The target is a general stress protein from Bacteroidota containing an FMN-binding split barrel domain, represented by this sequence: MKKASLKTIAEKMKDLDFCMMTTTDGKQVVHSRPMSNNGKVEYDGDSWFFTFEDSNKVRQIEKDDKVSLVYQTDDMLFIECYGSASITTDKKILEDKWVDGLEQWFPEGIETPGICLIKVTSKRVTFWHKEEEGEYVSS

The starting design is a 71-residue minibinder: SVVEAFEEKVKGMNLKEMVMLAAEVKAEEHKKDPERAFEILDEMSDVLEKKTGYEKEDYREATFNIFIKLQ

Structure prediction before any mutation:
Amino acid sequence: MKKASLKTIAEKMKDLDFCMMTTTDGKQVVHSRPMSNNGKVEYDGDSWFFTFEDSNKVRQIEKDDKVSLVYQTDDMLFIECYGSASITTDKKILEDKWVDGLEQWFPEGIETPGICLIKVTSKRVTFWHKEEEGEYVSS
Amino acid sequence: SVVEAFEEKVKGMNLKEMVMLAAEVKAEEHKKDPERAFEILDEMSDVLEKKTGYEKEDYREATFNIFIKLQ
Repeated sequence: MKKASLKTIAEKMKDLDFCMMTTTDGKQVVHSRPMSNNGKVEYDGDSWFFTFEDSNKVRQIEKDDKVSLVYQTDDMLFIECYGSASITTDKKILEDKWVDGLEQWFPEGIETPGICLIKVTSKRVTFWHKEEEGEYVSS
Repeated sequence: SVVEAFEEKVKGMNLKEMVMLAAEVKAEEHKKDPERAFEILDEMSDVLEKKTGYEKEDYREATFNIFIKLQ
């Protein structure tokens, strides 16, 4: 596997906004679901998702923080991000990630009961794009 | 109905396309009647759960996260 810089990964990630997130329930069973990420900023090694504290995925992450994110496009680009997830309700972070119009889903804004963010920090990102491949490993 | 039309349209779609359509429908219906738009979102999420087996709550969340990109 060729080494890739974070900049190369960020370029591959530029237009990606939809993935499958895989979590475990601490009982050696894995669960997957579709996730859309906030891709308005250049990928810096972290992926962010609004969710609710009482969701199954949050309960699973709290038991075992290891997650996988898998992206696939119609252009034969495949990306696997392996990392660890954390949950935050920090108001400053919620405000930073907030986008106008989101109140259509969250009428109370960042004060919506149970609102939180999942942060997935990558440890390894691997891509396959047609004949090209590469892998970034965080230090 | 809006939901019946949605259910027919998604028959030929992949997961991302279905989530994008649900977000677009929710946003358009919100302009007319916000409370009804949330009911429609819940019903569309039920359709997607029935069709795919993934939890309706995850679909509902995916629509608001993907909405960020529709602006």

The site spans target strands carrying F18, M20, S32 to S36 and F50 to F52. Around them lie the target's loop residues D17 and G101 and its helical residues N56, K57, L102, Q104 and W105. The binder meets this surface mainly through helix 4, the loop before it, and helix 2. Each step edits the best design so far, called the incumbent, and is compared with it. All structures and effects on binding are computed rather than measured.

## Step 1: D58T/F67Y

D58T/F67Y is predicted to destabilize the complex severely. In the incumbent's helix 4, D58 forms salt bridges with target R33 and K57, while F67 rests against target G101, Q104 and W105. The variant cannot be placed reliably. Losing the charge is a plausible cause, but the added tyrosine hydroxyl may also contribute.

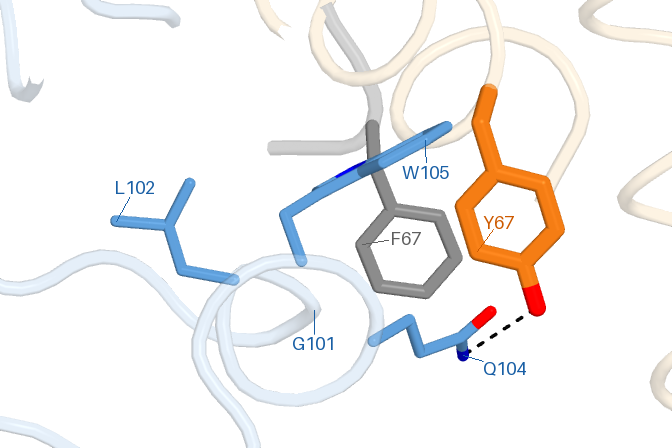
F67Y is shown near target G101, Q104 and W105, with the old side chain gray, the new one orange and target residues blue. Each close-up shows one of several predicted models, with close polar atoms joined by dashes; only those that persist from model to model count as bonds in the text.

## Step 2: Y54W

Y54W is predicted to be highly damaging. The binder's loop tyrosine lies against target M20, S32, R33 and P34, whereas tryptophan yields no dependable binding arrangement. Its larger ring system may fit this strand surface poorly.

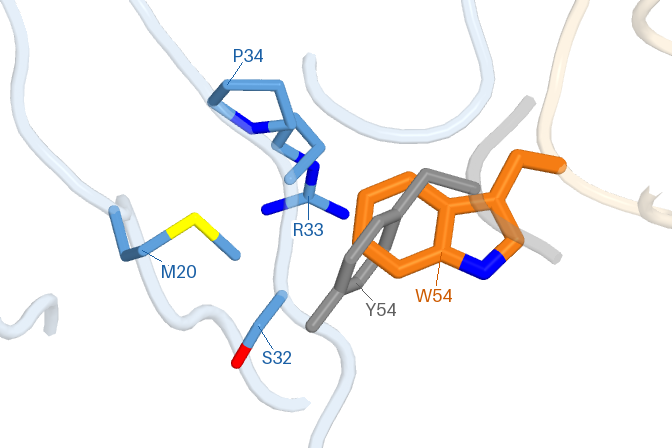
Y54W is shown with target M20, S32, R33 and P34.

## Step 3: L15F

Strong destabilization is predicted for L15F. The leucine, in binder helix 2, makes a hydrophobic contact with target F18. Although two aromatic rings can pair well, the variant's position is uncertain, suggesting that a rigid ring is hard to accommodate here.

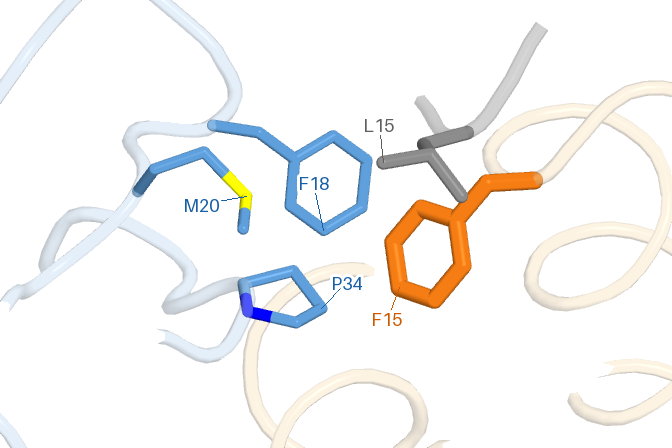
L15F appears beside target F18, M20 and P34.

## Step 4: E61D

E61D is predicted to stabilize the complex and is carried forward. The shorter acid in helix 4 keeps the hydrogen bond to target T51 and the salt bridge with target K57. It leaves target F52, which binder R60 now touches. Binder E57 also escapes the like charge of target D54 and hydrogen-bonds to the backbone of target N56. These adjustments may outweigh losses such as the bond from binder N65 to the backbone of target F50.

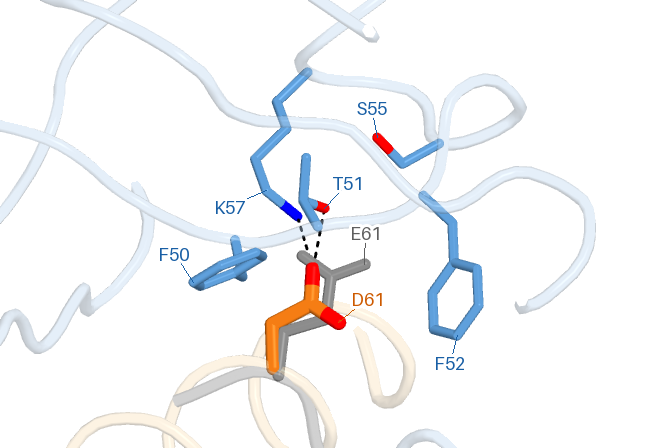
E61D is drawn with target T51, F52 and K57.

## Step 5: L15V/D61E

L15V/D61E is predicted to be advantageous, giving a new incumbent. The smaller valine releases target F18 but stays against target P34. The restored glutamate retains both polar partners and reaches target W105. Elsewhere, binder A62 settles onto target P34 and M35, and binder K16 trades its salt bridge with target D17 for a hydrogen bond to the backbone of target Q72.

This design differs from the start only by L15V, so valine accounts for the predicted gain over that sequence, perhaps by letting helix 4 sit closer to the strands.

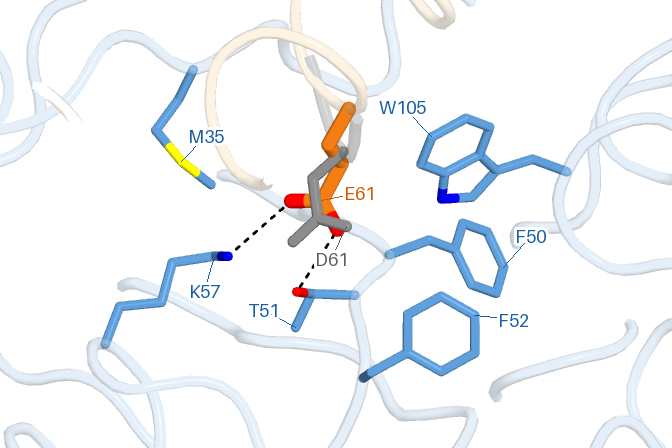
D61E is shown among target T51, K57 and W105.

## Step 6: N65I

N65I is predicted to destabilize the complex greatly. The asparagine in helix 4 touches target S36, while the isoleucine variant has no trustworthy placement. A branched hydrocarbon may be a poor neighbour for this small polar residue.

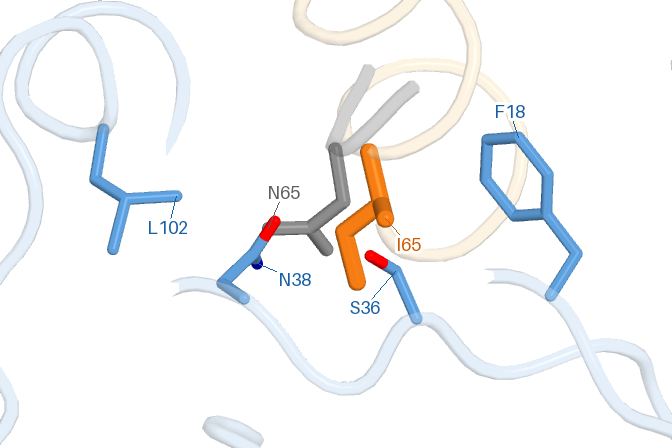
N65I appears with target F18, S36, N38 and L102.

## Step 7: K69F

For K69F, the prediction is severe damage. The helix 4 lysine contacts target D17 and hydrogen-bonds to target S36 and N37. Phenylalanine lies against target D15, D17 and G39, but its ring cannot make those bonds and probably suits the acidic surroundings less well than a positive charge.

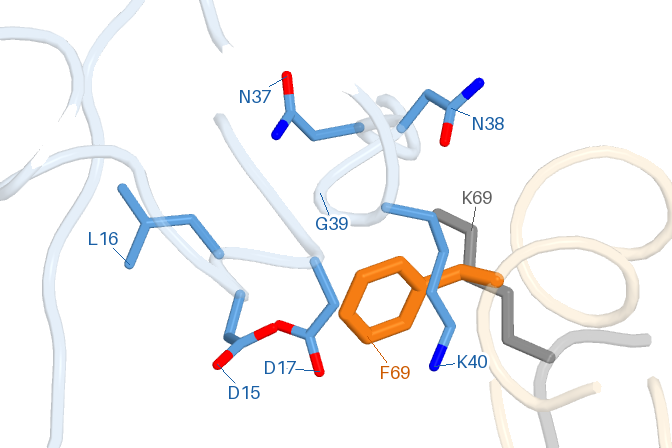
K69F is drawn near target D15, D17, N37 and G39.

## Step 8: E61W/A62K/F67S

E61W/A62K/F67S is predicted to be very damaging. It removes the acid paired with target K57, puts a long charged chain where alanine meets target P34 and M35, and shrinks a residue that only grazes target Q104. No credible complex emerges. Lost charge pairing and crowding are both plausible, though the edits cannot be separated.

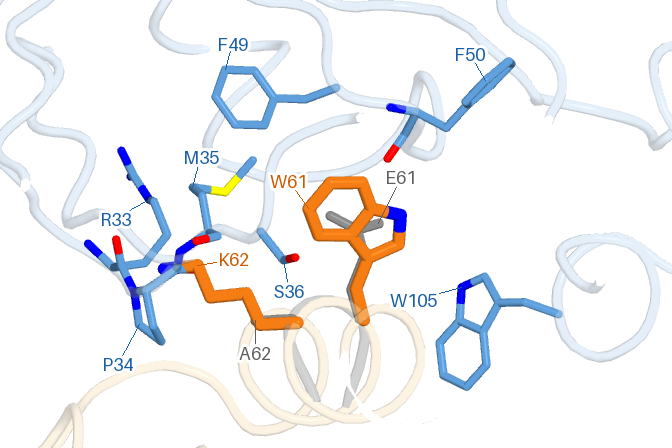
E61W/A62K is overlaid on the incumbent's pose near target P34, M35 and W105.

## Step 9: Y54S/Y59L

Y54S/Y59L is predicted to destabilize the complex. Of the target residues that binder Y54 covers, serine retains only P34, and leucine at binder position 59 scarcely reaches that same proline. The binder shifts, and its A62 leaves target P34 and M35. New contacts, including binder V15 with target F18, apparently fail to replace the lost aromatic packing.

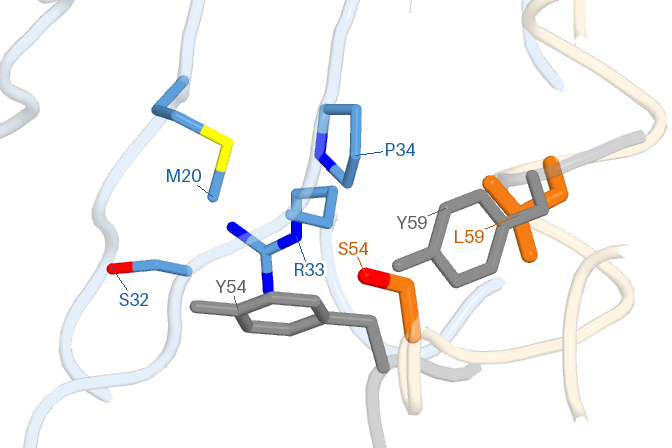
Y54S/Y59L is shown against target M20, S32, R33 and P34.

## Step 10: V15L/N65Y/I68N

A large loss of stability is predicted for V15L/N65Y/I68N. In the incumbent, V15 touches target P34, N65 touches target S36, and I68 meets target G101 and L102. The variant's contacts cannot be assigned. Besides undoing the favorable valine, it adds bulk at 65 and makes 68 polar, and any of these could contribute.

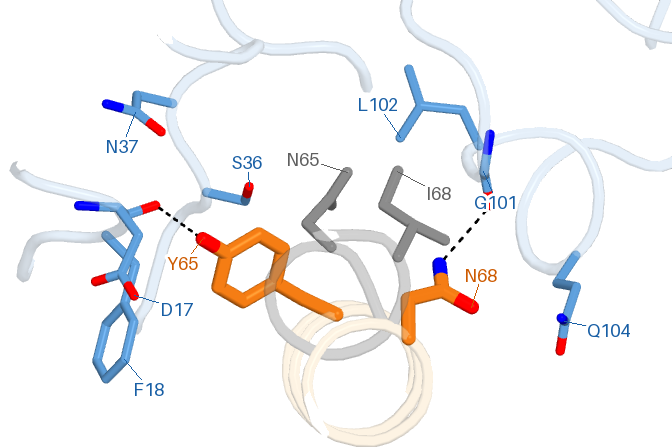
N65Y/I68N appears with target S36, G101 and L102.

## Step 11: K16I/R60L/I66T

K16I/R60L/I66T is predicted to destabilize the complex sharply. Beforehand, binder K16 contacts target F18 and the Q72 backbone, binder R60 lies on target W105, and binder I66 meets target S36. Afterwards, the binding geometry is unresolved, so the contacts do not reveal which edit matters.

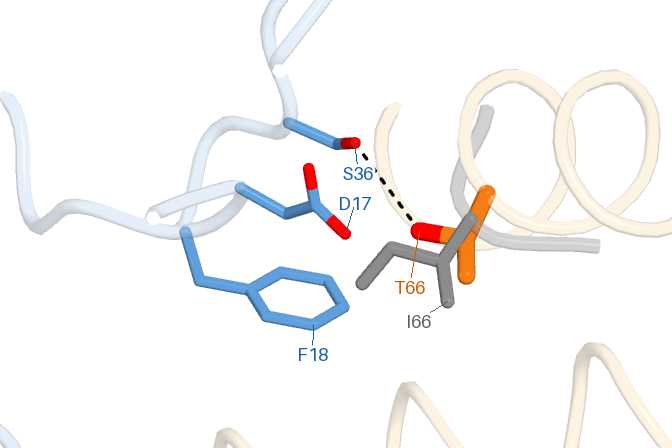
I66T is drawn beside target D17, F18 and S36.

## Step 12: K69Y

K69Y is predicted to be strongly damaging. Tyrosine touches target D17 and G39 without reproducing the lysine's hydrogen bonds to target S36 and N37. Taken with K69F, this suggests that even a hydroxyl-bearing ring cannot replace a flexible, charged donor here.

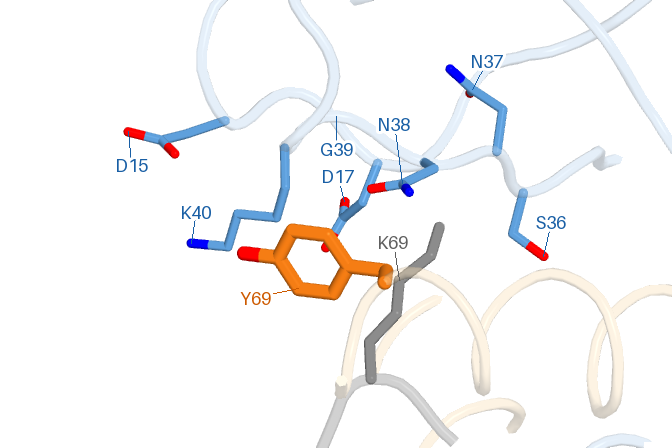
K69Y is shown near target D17, S36, N37 and G39.

## Step 13: K16M/I66Q/I68L

K16M/I66Q/I68L is predicted to stabilize the complex, and the variant becomes the incumbent. Methionine keeps the contact with target F18 but gives up the bond to target Q72. Glutamine stays against target S36, reaches target F18, and adds hydrogen bonds to target D17 and S36, while binder K69 loses its bond to that serine. Leucine preserves the packing against target G101 and L102. The glutamine's amide offers an attractive explanation, although no variant tests it alone.

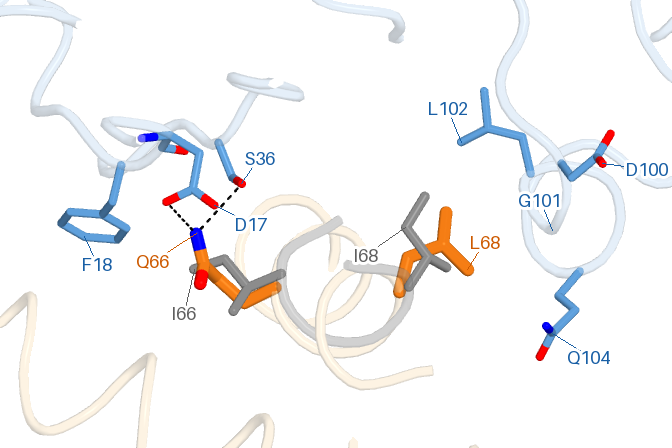
I66Q/I68L appears among target D17, F18, S36, G101 and L102.

## Step 14: E55V

E55V is predicted to do substantial damage. The binder's loop glutamate hydrogen-bonds to target N56, which a valine side chain cannot do. The variant finds no well-defined position, possibly because it loses that bond or because branching strains the loop.

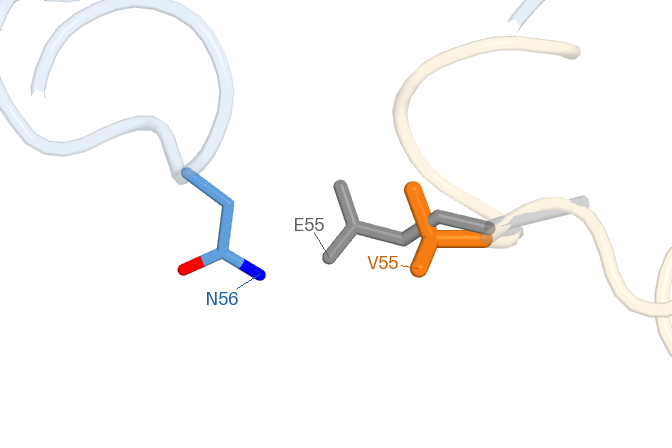
E55V is overlaid on the incumbent's pose beside target N56.

## Step 15: D58A/N65H/L68K

The complex is predicted to be far less stable with D58A/N65H/L68K. These edits remove the acid bridging target R33 and K57, enlarge the neighbour of target S36, and bring a charge to target G101 and L102. Each could be unfavorable, but there is no reliable structure or single-edit variant to distinguish them.

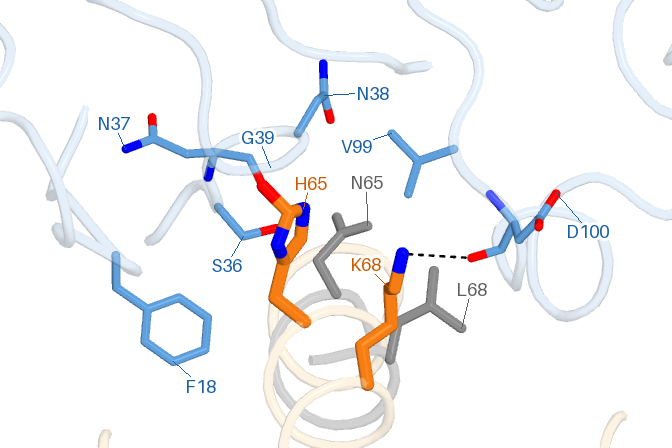
N65H/L68K is drawn with target S36, N38, V99 and D100.

## Step 16: A62V/Q66K

A62V/Q66K is predicted to destabilize the complex heavily. Valine adds bulk where alanine meets target P34 and M35, and lysine replaces the amide bonded to target D17 and S36. The binder's placement becomes uncertain, perhaps through crowding, disrupted hydrogen bonding or both.

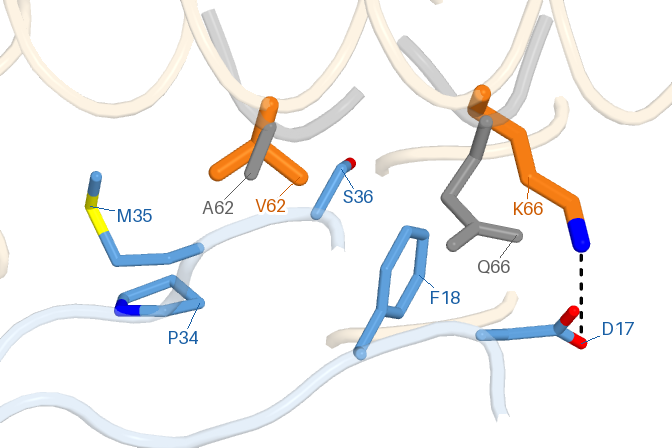
A62V/Q66K is shown with target D17, P34, M35 and S36.

## Step 17: A62S

A62S is predicted to be severely damaging. Serine adds only a hydroxyl to the methyl group resting on target P34 and M35, yet no convincing complex results. This spot probably offers little room or no partner for a polar group.

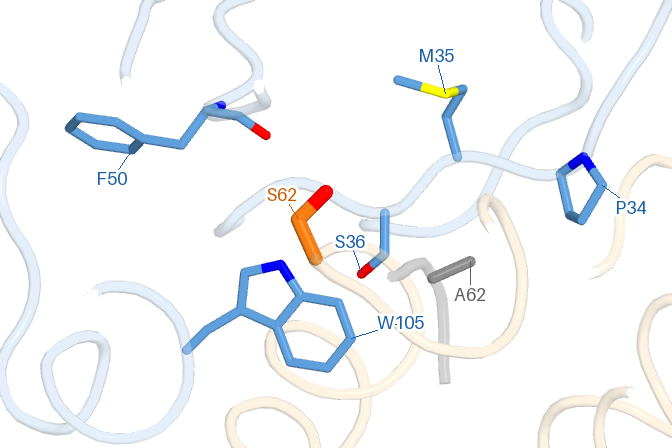
A62S is overlaid on the incumbent's pose near target P34, M35 and S36.

## The preferred design

The best design comes from step 13 and carries L15V/K16M/I66Q/I68L, with a complex predicted to be far more stable than that of the start. Its sequence is: SVVEAFEEKVKGMNVMEMVMLAAEVKAEEHKKDPERAFEILDEMSDVLEKKTGYEKEDYREATFNQFLKLQ

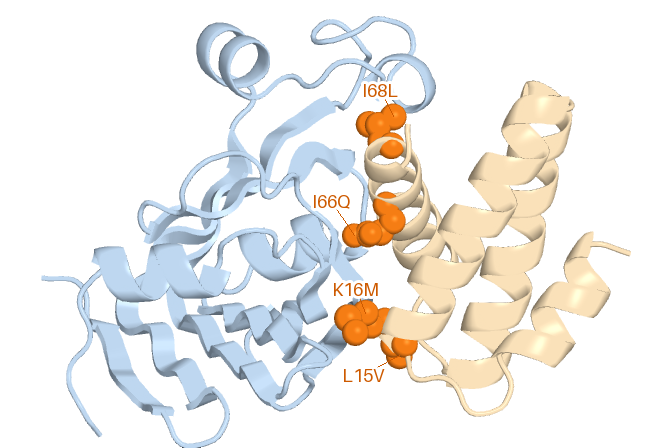
The whole final complex shows the target in pale blue, the binder in pale orange, and side chains that differ from the start as orange spheres.

The predictions favor a binder whose polar side chains match two regions of the target. In one, binder D58 and E61 supply acids for target R33 and K57, with hydrogen bonds from binder E61 to target T51 and from binder E55 to target N56. Aspartate also serves at 61. In the other, binder Q66 bonds to target D17 and S36, and binder K69 offers a positive charge to the same aspartate.

For packing, they favor binder V15, Y54, Y59 and a small nonpolar A62 around target P34. Binder M16, V19 and M20 cover target F18, binder F38, R60 and F64 meet target W105, and binder L68 rests on target G101 and L102, although none of this latter group is tested singly.

The single edits predicted to be most damaging, and so best avoided, put phenylalanine at binder position 15, tryptophan at 54, valine at 55, serine at 62, isoleucine at 65, or phenylalanine or tyrosine at 69.